# Lab notebook: redesigning a minibinder against a MoaD/ThiS family protein

The target is a MoaD/ThiS family protein from *Bdellovibrio*.

Target sequence: MKIDIKLFGQAKDYFPTSHFQIMSEKESLTVAEIKMKLISQALQPEKSRALIEDSALATEVRVLQNHEQITSGGVIFVLPPVCGG

Starting binder, the first "best design so far": SSEEWAKAVEEAAKKINIPPKFFIEFFQVLHGFAEAIGDVDVVIKIMKEAKDDDELVEKLKELAKKLGSEEAEEILKDIVELFAEIKEYRAQ

A model of the two together, with the target as the first chain:
Amino acid sequence: MKIDIKLFGQAKDYFPTSHFQIMSEKESLTVAEIKMKLISQALQPEKSRALIEDSALATEVRVLQNHEQITSGGVIFVLPPVCGG
Amino acid sequence: SSEEWAKAVEEAAKKINIPPKFFIEFFQVLHGFAEAIGDVDVVIKIMKEAKDDDELVEKLKELAKKLGSEEAEEILKDIVELFAEIKEYRAQ
């Protein structure tokens, strides 16, 4: 599975680019698993953890809930919290 | 919370019939507006109260002026432009 990540706002500060791909051999990934992969690829993973865990993930058409999973690749947007929520 | 905010934006988008292709841009402009205002809860309340895109713009404009936020007023122009773009899209 290939996921195209697009970062918004302060999330961009933790990665060398605002658009990149993450790869998984799994046929499905939960929101939590995607966040773990994002944290692991950040420039400073432990500094990014709080922001990424607090961010919402969305497709081009809807916001994903934390328990949801995706079963196909595509574009995932990382939407950071408003006012550090 | 981020999930609470994101869900409120999604519900507002459904209520005013934002086409799916514009959802992320709608989220972006409202996210920026809420940051400029500095009060997520008041913006959530407005999104829940507004019945359509015209009322949403009117209420957000009143809030930005009440707080004297020039940044929020500039972002509101982007929101108005987005709704104009959506109207043009629907006319096709």

Structures and binding changes alike come from a computational model that scores predicted interfaces; nothing here was measured.

## Round 1: S2E/F23L/E35R

Once S2E/F23L/E35R was introduced, the predicted interaction between this binder and the target weakened. In the starting design, Ser2 on helix 1 hydrogen-bonded through its side chain to the backbone of the target's Asp54 and Ala56. On helix 2, Phe23 lay against the target's Val61, and Glu35 against its Val82. The model could not place any of the three replacements reliably. Glu2 may have been a poor choice beside Asp54, since both are acidic, but the swaps came together and the blame can't be divided. The starting design stayed the best so far.

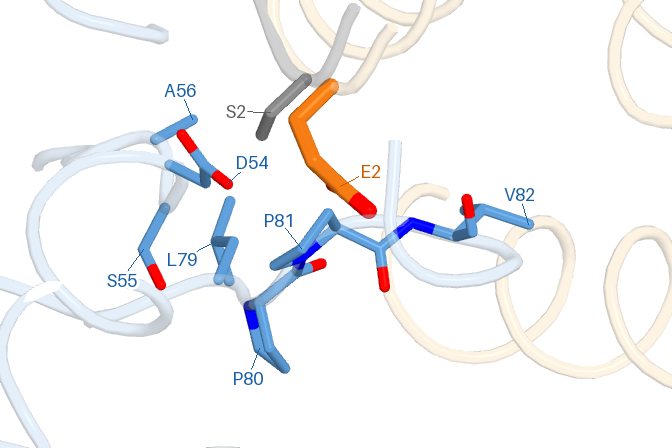
Close-up of S2E, laid onto the earlier design's pose, with the old side chain in gray, the new one in orange and the target's Asp54, Ser55, Ala56, Leu79, Pro80, Pro81 and Val82 in blue. Each close-up shows one of several predicted models, with close polar atoms joined by dashes; the text follows the consensus of the predictions, so the two can differ.

## Round 2: K7D/A34E/E35D

Binding of this binder to the target, given K7D/A34E/E35D, was predicted to drop. Lys7 on helix 1 had only a marginal contact with the target's Gln65, and Ala34 on helix 2 a similar one with Val82. Neighboring Glu35 had a firmer hold on Val82. None of the new side chains settled into a dependable position. Putting a charge at position 34, next to a greasy valine, is a likely cost, though not one this trio can isolate. The best design so far was kept.

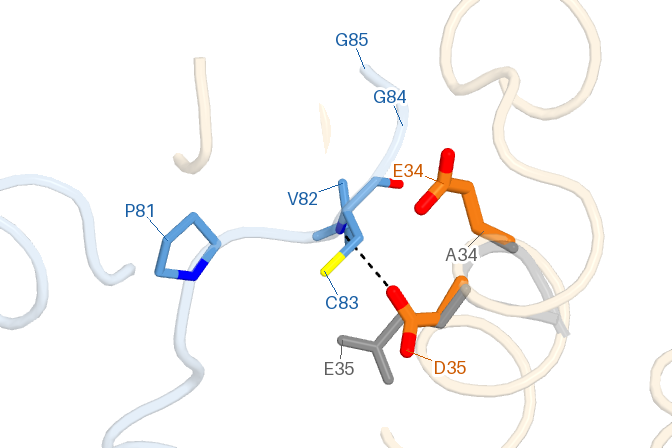
Close-up of A34E and E35D with the target's Pro81, Val82, Cys83, Gly84 and Gly85.

## Round 3: S2V/F23Y

Engagement of the target by the S2V/F23Y variant was predicted to wane. Valine cannot make the side-chain hydrogen bonds that Ser2 made to the backbone of the target's Asp54 and Ala56, which may be part of the loss. Tyr23 kept an aromatic ring where Phe23 had touched the target's Val61, but added a polar hydroxyl. Neither new side chain had a trustworthy placement, so the split between them is open. The best design so far did not change.

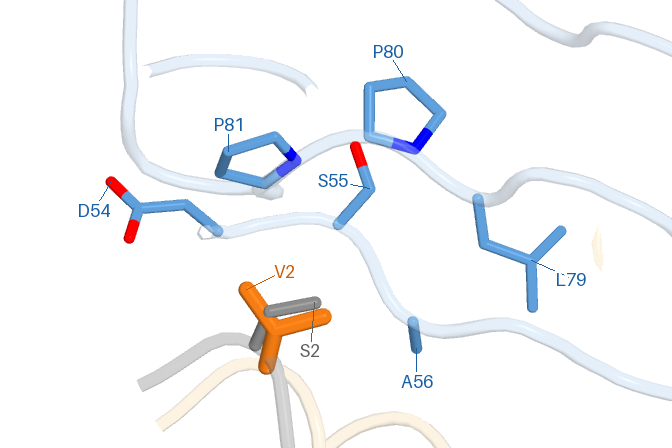
Close-up of S2V with the target's Asp54, Ser55, Ala56, Leu79, Pro80 and Pro81.

## Round 4: E10V/F23H/E35N

Once E10V/F23H/E35N was introduced, the predicted interaction between this binder and the target weakened. Glu10 on helix 1 had rested against the target's Arg62, a pairing of opposite charges that valine cannot offer. Phe23 had covered the target's Val61 and Glu35 its Val82; histidine and asparagine are both more polar than phenylalanine. All three contacts became uncertain, and the lost charge pairing is only one candidate cause. The variant was set aside.

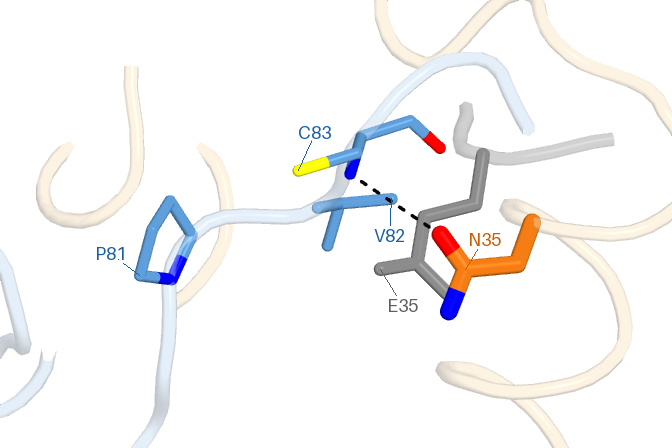
Close-up of E35N with the target's Pro81, Val82 and Cys83.

## Round 5: S2F/I24L

Binding of this binder to the target, given S2F/I24L, was predicted to drop. Ser2 had sat against the target's Ser55 and Pro81 while hydrogen-bonding to nearby backbone. Ile24, on helix 2, had nestled against the target's Phe8 and Phe77. The model was unsure where either new side chain belonged. Leucine is about as large and greasy as isoleucine, so the bulky ring at position 2 looks the likelier problem, though the pair was not separated. The best design so far stood.

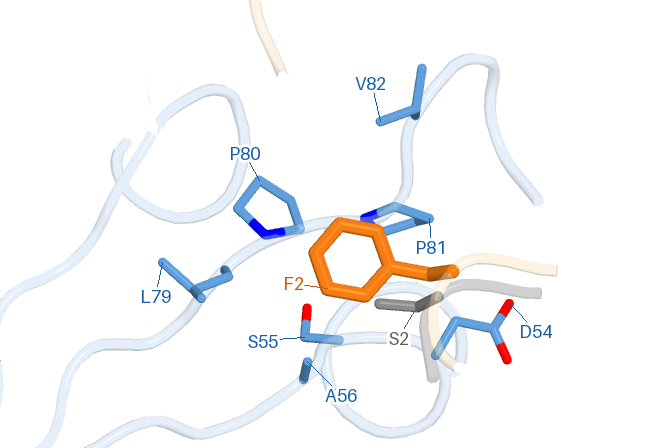
Close-up of S2F, laid onto the earlier design's pose, with the target's Asp54, Ser55, Ala56, Leu79, Pro80, Pro81 and Val82.

## Round 6: E35K

Engagement of the target by the E35K variant was predicted to persist essentially unchanged. This lone swap reversed the charge at position 35, near the end of helix 2. Glu35 had lain against the target's Val82, whereas Lys35 made only slight contact with it. The level result suggests that neither the negative charge nor the fuller contact was essential here. With no gain, the swap was not carried forward.

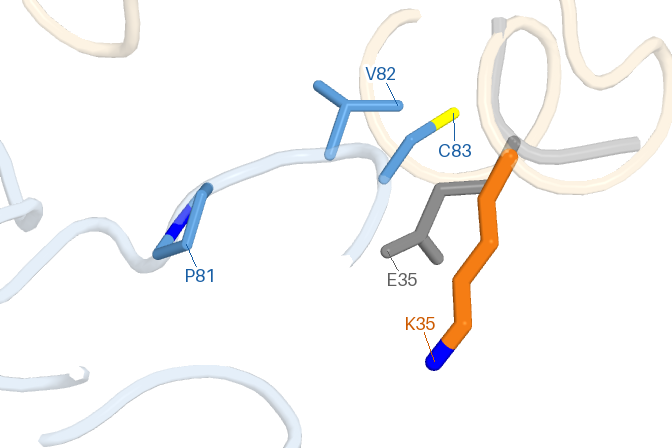
Close-up of E35K with the target's Pro81, Val82 and Cys83.

## Round 7: F27Y

Once F27Y was introduced, the predicted interaction between this binder and the target strengthened. Position 27 is on helix 2, where Phe27 had covered the target's Leu79. Tyr27 covered the same leucine, keeping the aromatic ring and adding a hydroxyl. The listed contact is the same before and after, so it does not explain the gain. As the only swap, F27Y earns the credit, and it was carried into the new best design so far.

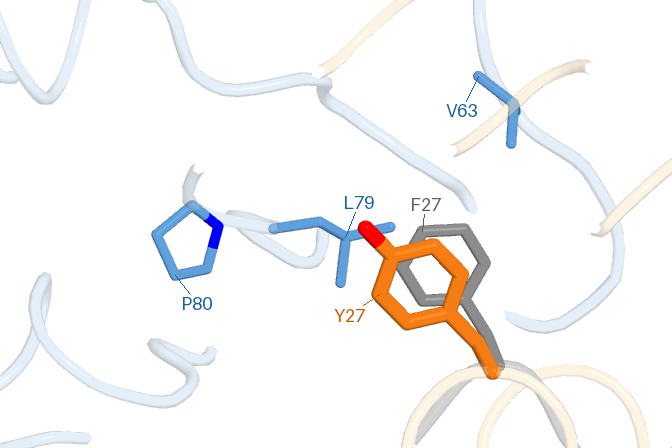
Close-up of F27Y with the target's Val63, Leu79 and Pro80.

## Round 8: I24V/A34M/E35N

Binding of this binder to the target, given I24V/A34M/E35N, was predicted to stay about level. The shorter Val24 kept its contact with the target's Phe77 but lost those with Phe8 and Glu60. Met34 still met Val82, as Ala34 had. Asn35 kept both the Val82 contact and a side-chain hydrogen bond to the backbone of Cys83, giving up only the packing on Cys83. Ser2 also picked up hydrogen bonds to the backbone of the target's Leu79 and Pro80, which may have offset the losses. The Tyr27 design remained the best so far.

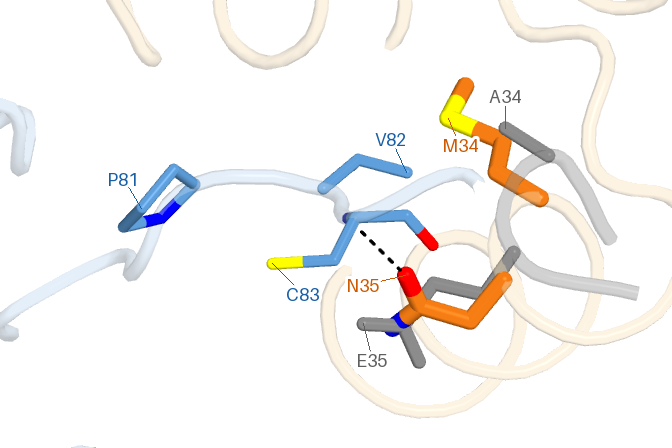
Close-up of A34M and E35N with the target's Pro81, Val82 and Cys83.

## Round 9: K7L/F23V/A34S

Engagement of the target by the K7L/F23V/A34S variant was predicted to wane badly. Phe23 had spread across the target's Val61, Arg62 and Val63; Val23 is much smaller and has no ring, so it probably covers less of that surface. Lys7 had hardly met Gln65, and Ala34 had touched Val82. None of the three replacements had a reliable position, and their shares of this large loss are unknown. The best design so far held.

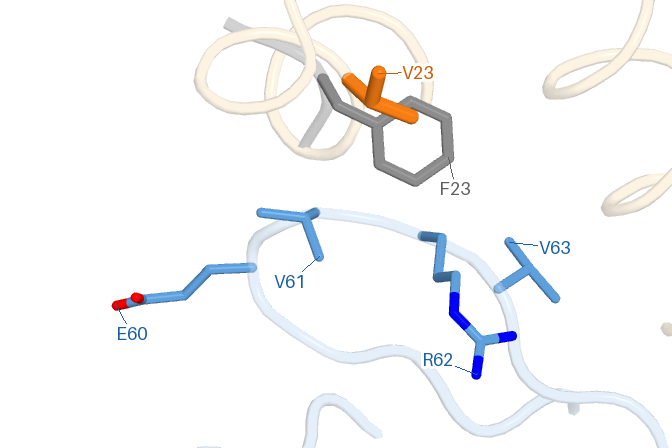
Close-up of F23V with the target's Glu60, Val61, Arg62 and Val63.

## Round 10: S2A/Q28D/E35V

Once S2A/Q28D/E35V was introduced, the predicted interaction between this binder and the target weakened. Ala2 still touched the target's Ser55 and Pro81 but lost the serine's hydrogen bond to the Asp54 backbone. Asp28, on helix 2, stayed against Phe8, just as Gln28 had. Val35 lost the side-chain hydrogen bond to the Cys83 backbone and most of its hold on Val82. Valine's lack of a polar group is a plausible reason, but not an isolated one. The swaps were dropped.

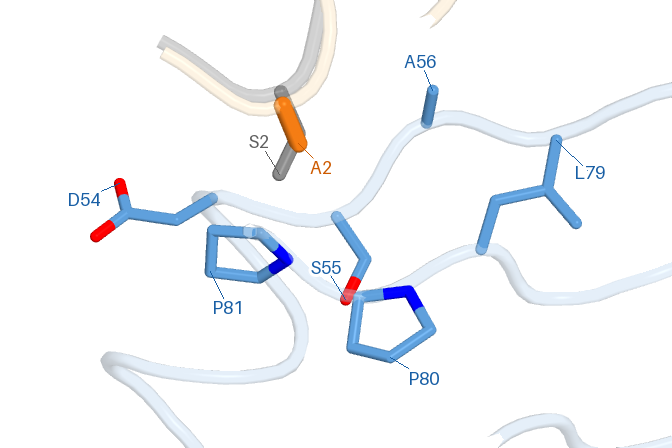
Close-up of S2A with the target's Asp54, Ser55, Ala56, Leu79, Pro80 and Pro81.

## Round 11: S2E

Binding of this binder to the target, given S2E, was predicted to drop. This time the swap stood alone, so the loss belongs to it. Ser2 had hydrogen-bonded to the backbone of the target's Asp54 and rested on Ser55 and Pro81; the longer, charged Glu2 found no dependable place there. Repulsion between its negative charge and that of Asp54 is a reasonable inference. Ser2 stayed in the best design so far.

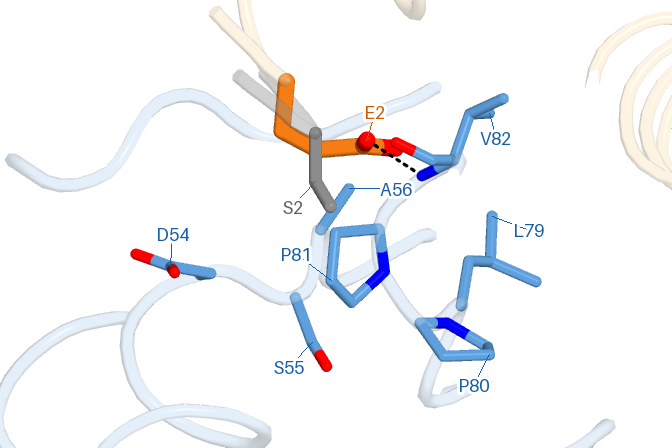
Close-up of S2E with the target's Asp54, Ser55, Ala56, Leu79, Pro80, Pro81 and Val82.

## Round 12: E10G

Engagement of the target by the E10G variant was predicted to wane. In the best design so far, Glu10 lay against the target's Val63. Glycine has no side chain to reach across, and the contact vanished. As a single swap, it shows that the model valued the glutamate side chain at this point on helix 1. Glu10 was retained.

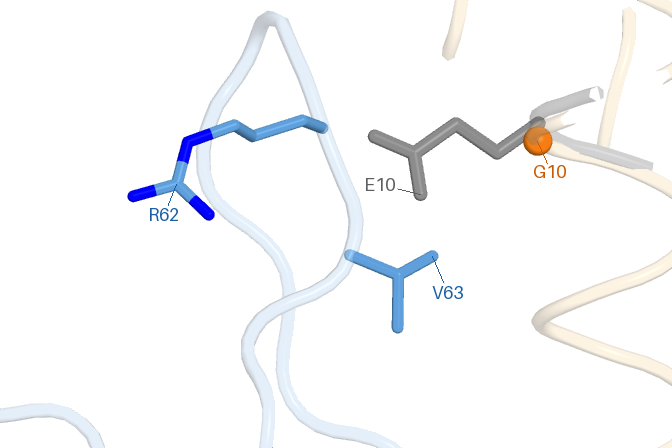
Close-up of E10G with the target's Arg62 and Val63.

## Round 13: S2W/Y27I

Once S2W/Y27I was introduced, the predicted interaction between this binder and the target weakened greatly. Trp2 put a very large side chain where small Ser2 had fitted against the target's Ser55 and Pro81. Ile27 removed the aromatic ring that had covered Leu79. Neither newcomer was placed with any certainty. Excess bulk at position 2 and the missing ring at 27 could both have contributed. The best design so far was unchanged.

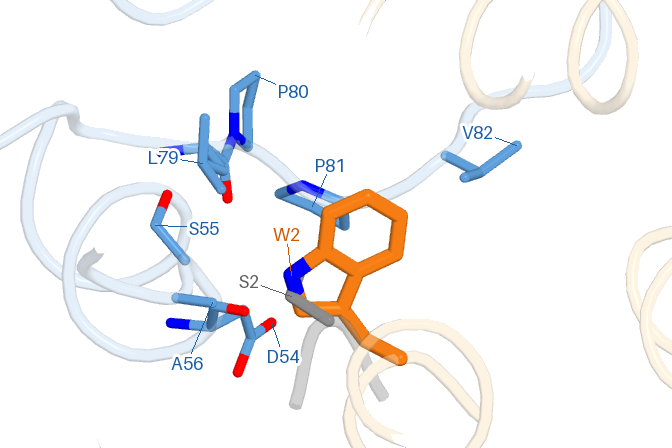
Close-up of S2W, laid onto the earlier design's pose, with the target's Asp54, Ser55, Ala56, Leu79, Pro80, Pro81 and Val82.

## Round 14: S2A/H31S/E35V

Binding of this binder to the target, given S2A/H31S/E35V, was predicted to drop. Ala2 again kept Ser55 and Pro81 without the serine's hydrogen bond. On helix 2, His31 had covered the target's Pro80 and Val82, while the smaller Ser31 only grazed Val82. Val35 lost its hydrogen bond to the Cys83 backbone and kept faint contacts. Less coverage of Val82 probably hurt, with two swaps sharing that loss. The variant was not kept.

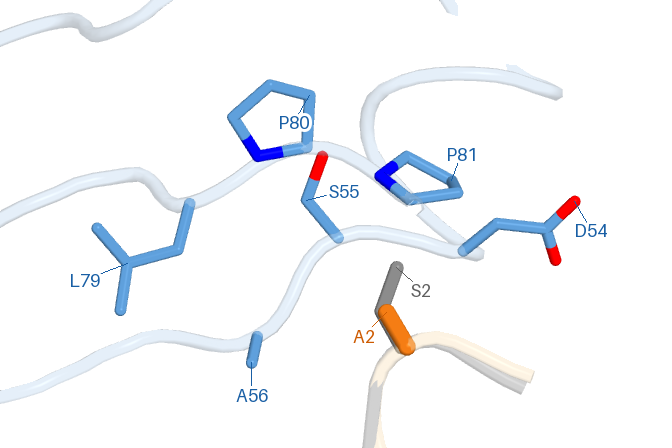
Close-up of S2A with the target's Asp54, Ser55, Ala56, Leu79, Pro80 and Pro81.

## Round 15: E3Q/K7E

Engagement of the target by the E3Q/K7E variant was predicted to intensify greatly. Both positions are on helix 1. Glu3 had hydrogen-bonded to the target's Asn66; Gln3 bonded instead to the backbone of Leu64. Lys7 had hardly met Gln65, but Glu7 formed a hydrogen bond with it. That new polar link may explain part of the gain, though the two swaps were not tested apart. Both were carried into the new best design so far.

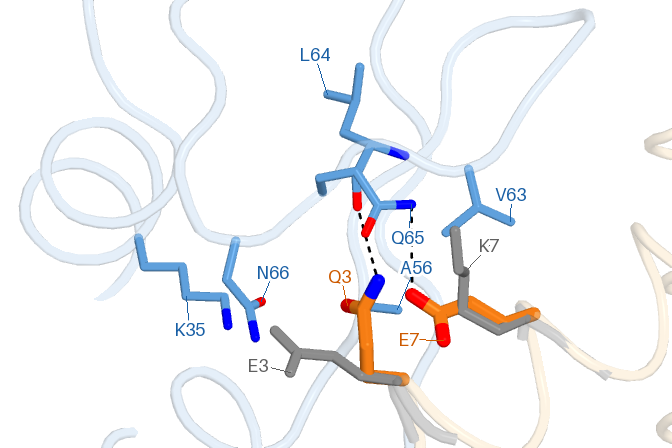
Close-up of E3Q and K7E with the target's Lys35, Ala56, Val63, Leu64, Gln65 and Asn66.

## Round 16: S2A/E4P/Q28D

Once S2A/E4P/Q28D was introduced, the predicted interaction between this binder and the target strengthened. Ala2 gave up the serine's side-chain hydrogen bonds, but its own backbone bonded to that of the target's Asp54, and it touched Ser55, Ala56, Pro80 and Pro81. Position 4 met nothing on the target before or after, and Asp28 kept the Phe8 contact. The small, greasy alanine seems to suit this patch, but the trio shares the credit. All three were carried forward.

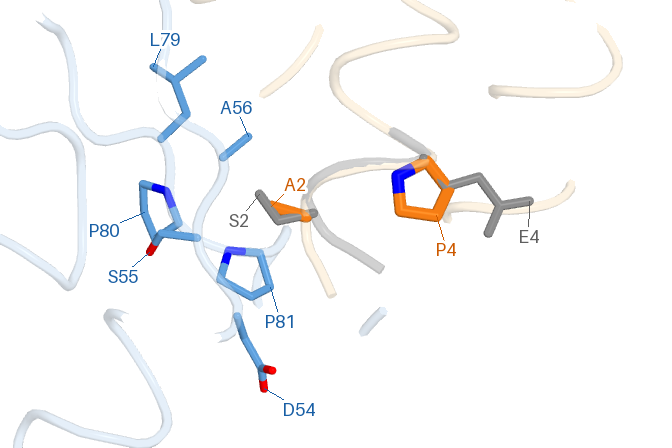
Close-up of S2A and E4P with the target's Asp54, Ser55, Ala56, Leu79, Pro80 and Pro81.

## Round 17: W5F/E10V/V29E

Binding of this binder to the target, given W5F/E10V/V29E, was predicted to drop sharply. Phe5, on helix 1, still covered Val82. Val10 kept Val63 but lost Arg62 and the glutamate's side-chain hydrogen bond to the Val63 backbone. Position 29 had no steady contact either way, while Pro20 and Phe23 both came away from Val61. Losing the charge and hydrogen bonding of Glu10 is a likely factor, not a proven one. The round 16 design remained the best.

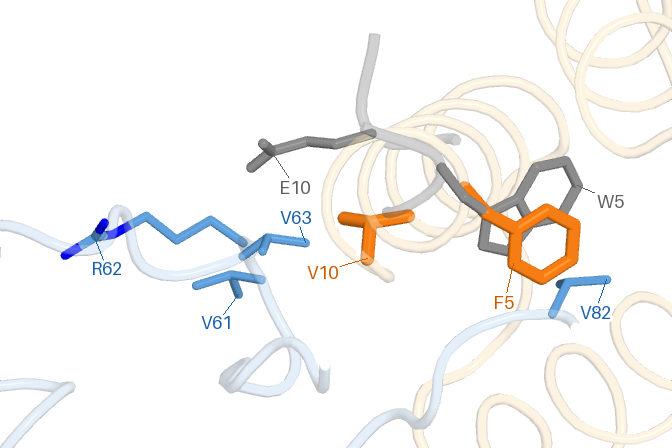
Close-up of W5F and E10V with the target's Val61, Arg62, Val63 and Val82.

## The final design

The overall best is the round 16 design, predicted to bind far better than the start. It carries S2A, E3Q, E4P, K7E, F27Y and Q28D.

Final binder: SAQPWAEAVEEAAKKINIPPKFFIEFYDVLHGFAEAIGDVDVVIKIMKEAKDDDELVEKLKELAKKLGSEEAEEILKDIVELFAEIKEYRAQ

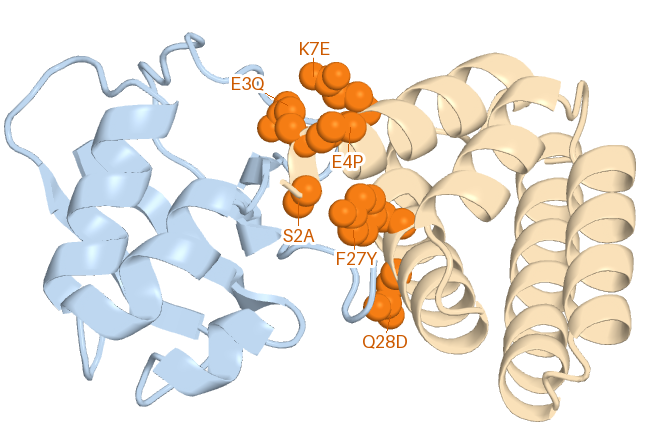
The whole final complex, with the target in pale blue, the binder in pale orange and the side chains that differ from the start as orange spheres.

## What this target wants from a binder

The predictions favor two binder helices that pair greasy contacts with a few well-placed polar ones. At position 2, near the target's Asp54 and Pro81, they favor a small residue. Serine and alanine both appear in best designs, glutamate lost on its own, and valine, phenylalanine and tryptophan lost in company.

Further along helix 1, Gln3 and Glu7 are favored as a pair, facing the target's Leu64 and Gln65. Glu10 is worth keeping beside Arg62 and Val63: glycine lost alone, and valine lost in both of its combinations. Trp5 covers Val82, but its one replacement was tested only in a mixed round.

On helix 2, an aromatic residue is favored at position 27 against Leu79, with tyrosine ahead of phenylalanine. Phe23 is the cautious choice over Val61, since every replacement came in a losing combination. Ile24 suits the greasy Phe8 and Phe77, although valine was tolerated. Asp28 keeps the Phe8 contact.

Around Val82, position 35 is forgiving: lysine held level alone and asparagine did so in one combination, while valine sat in two losing ones. What the predictions advise against is bulk or negative charge at position 2, and trimming Glu10 away.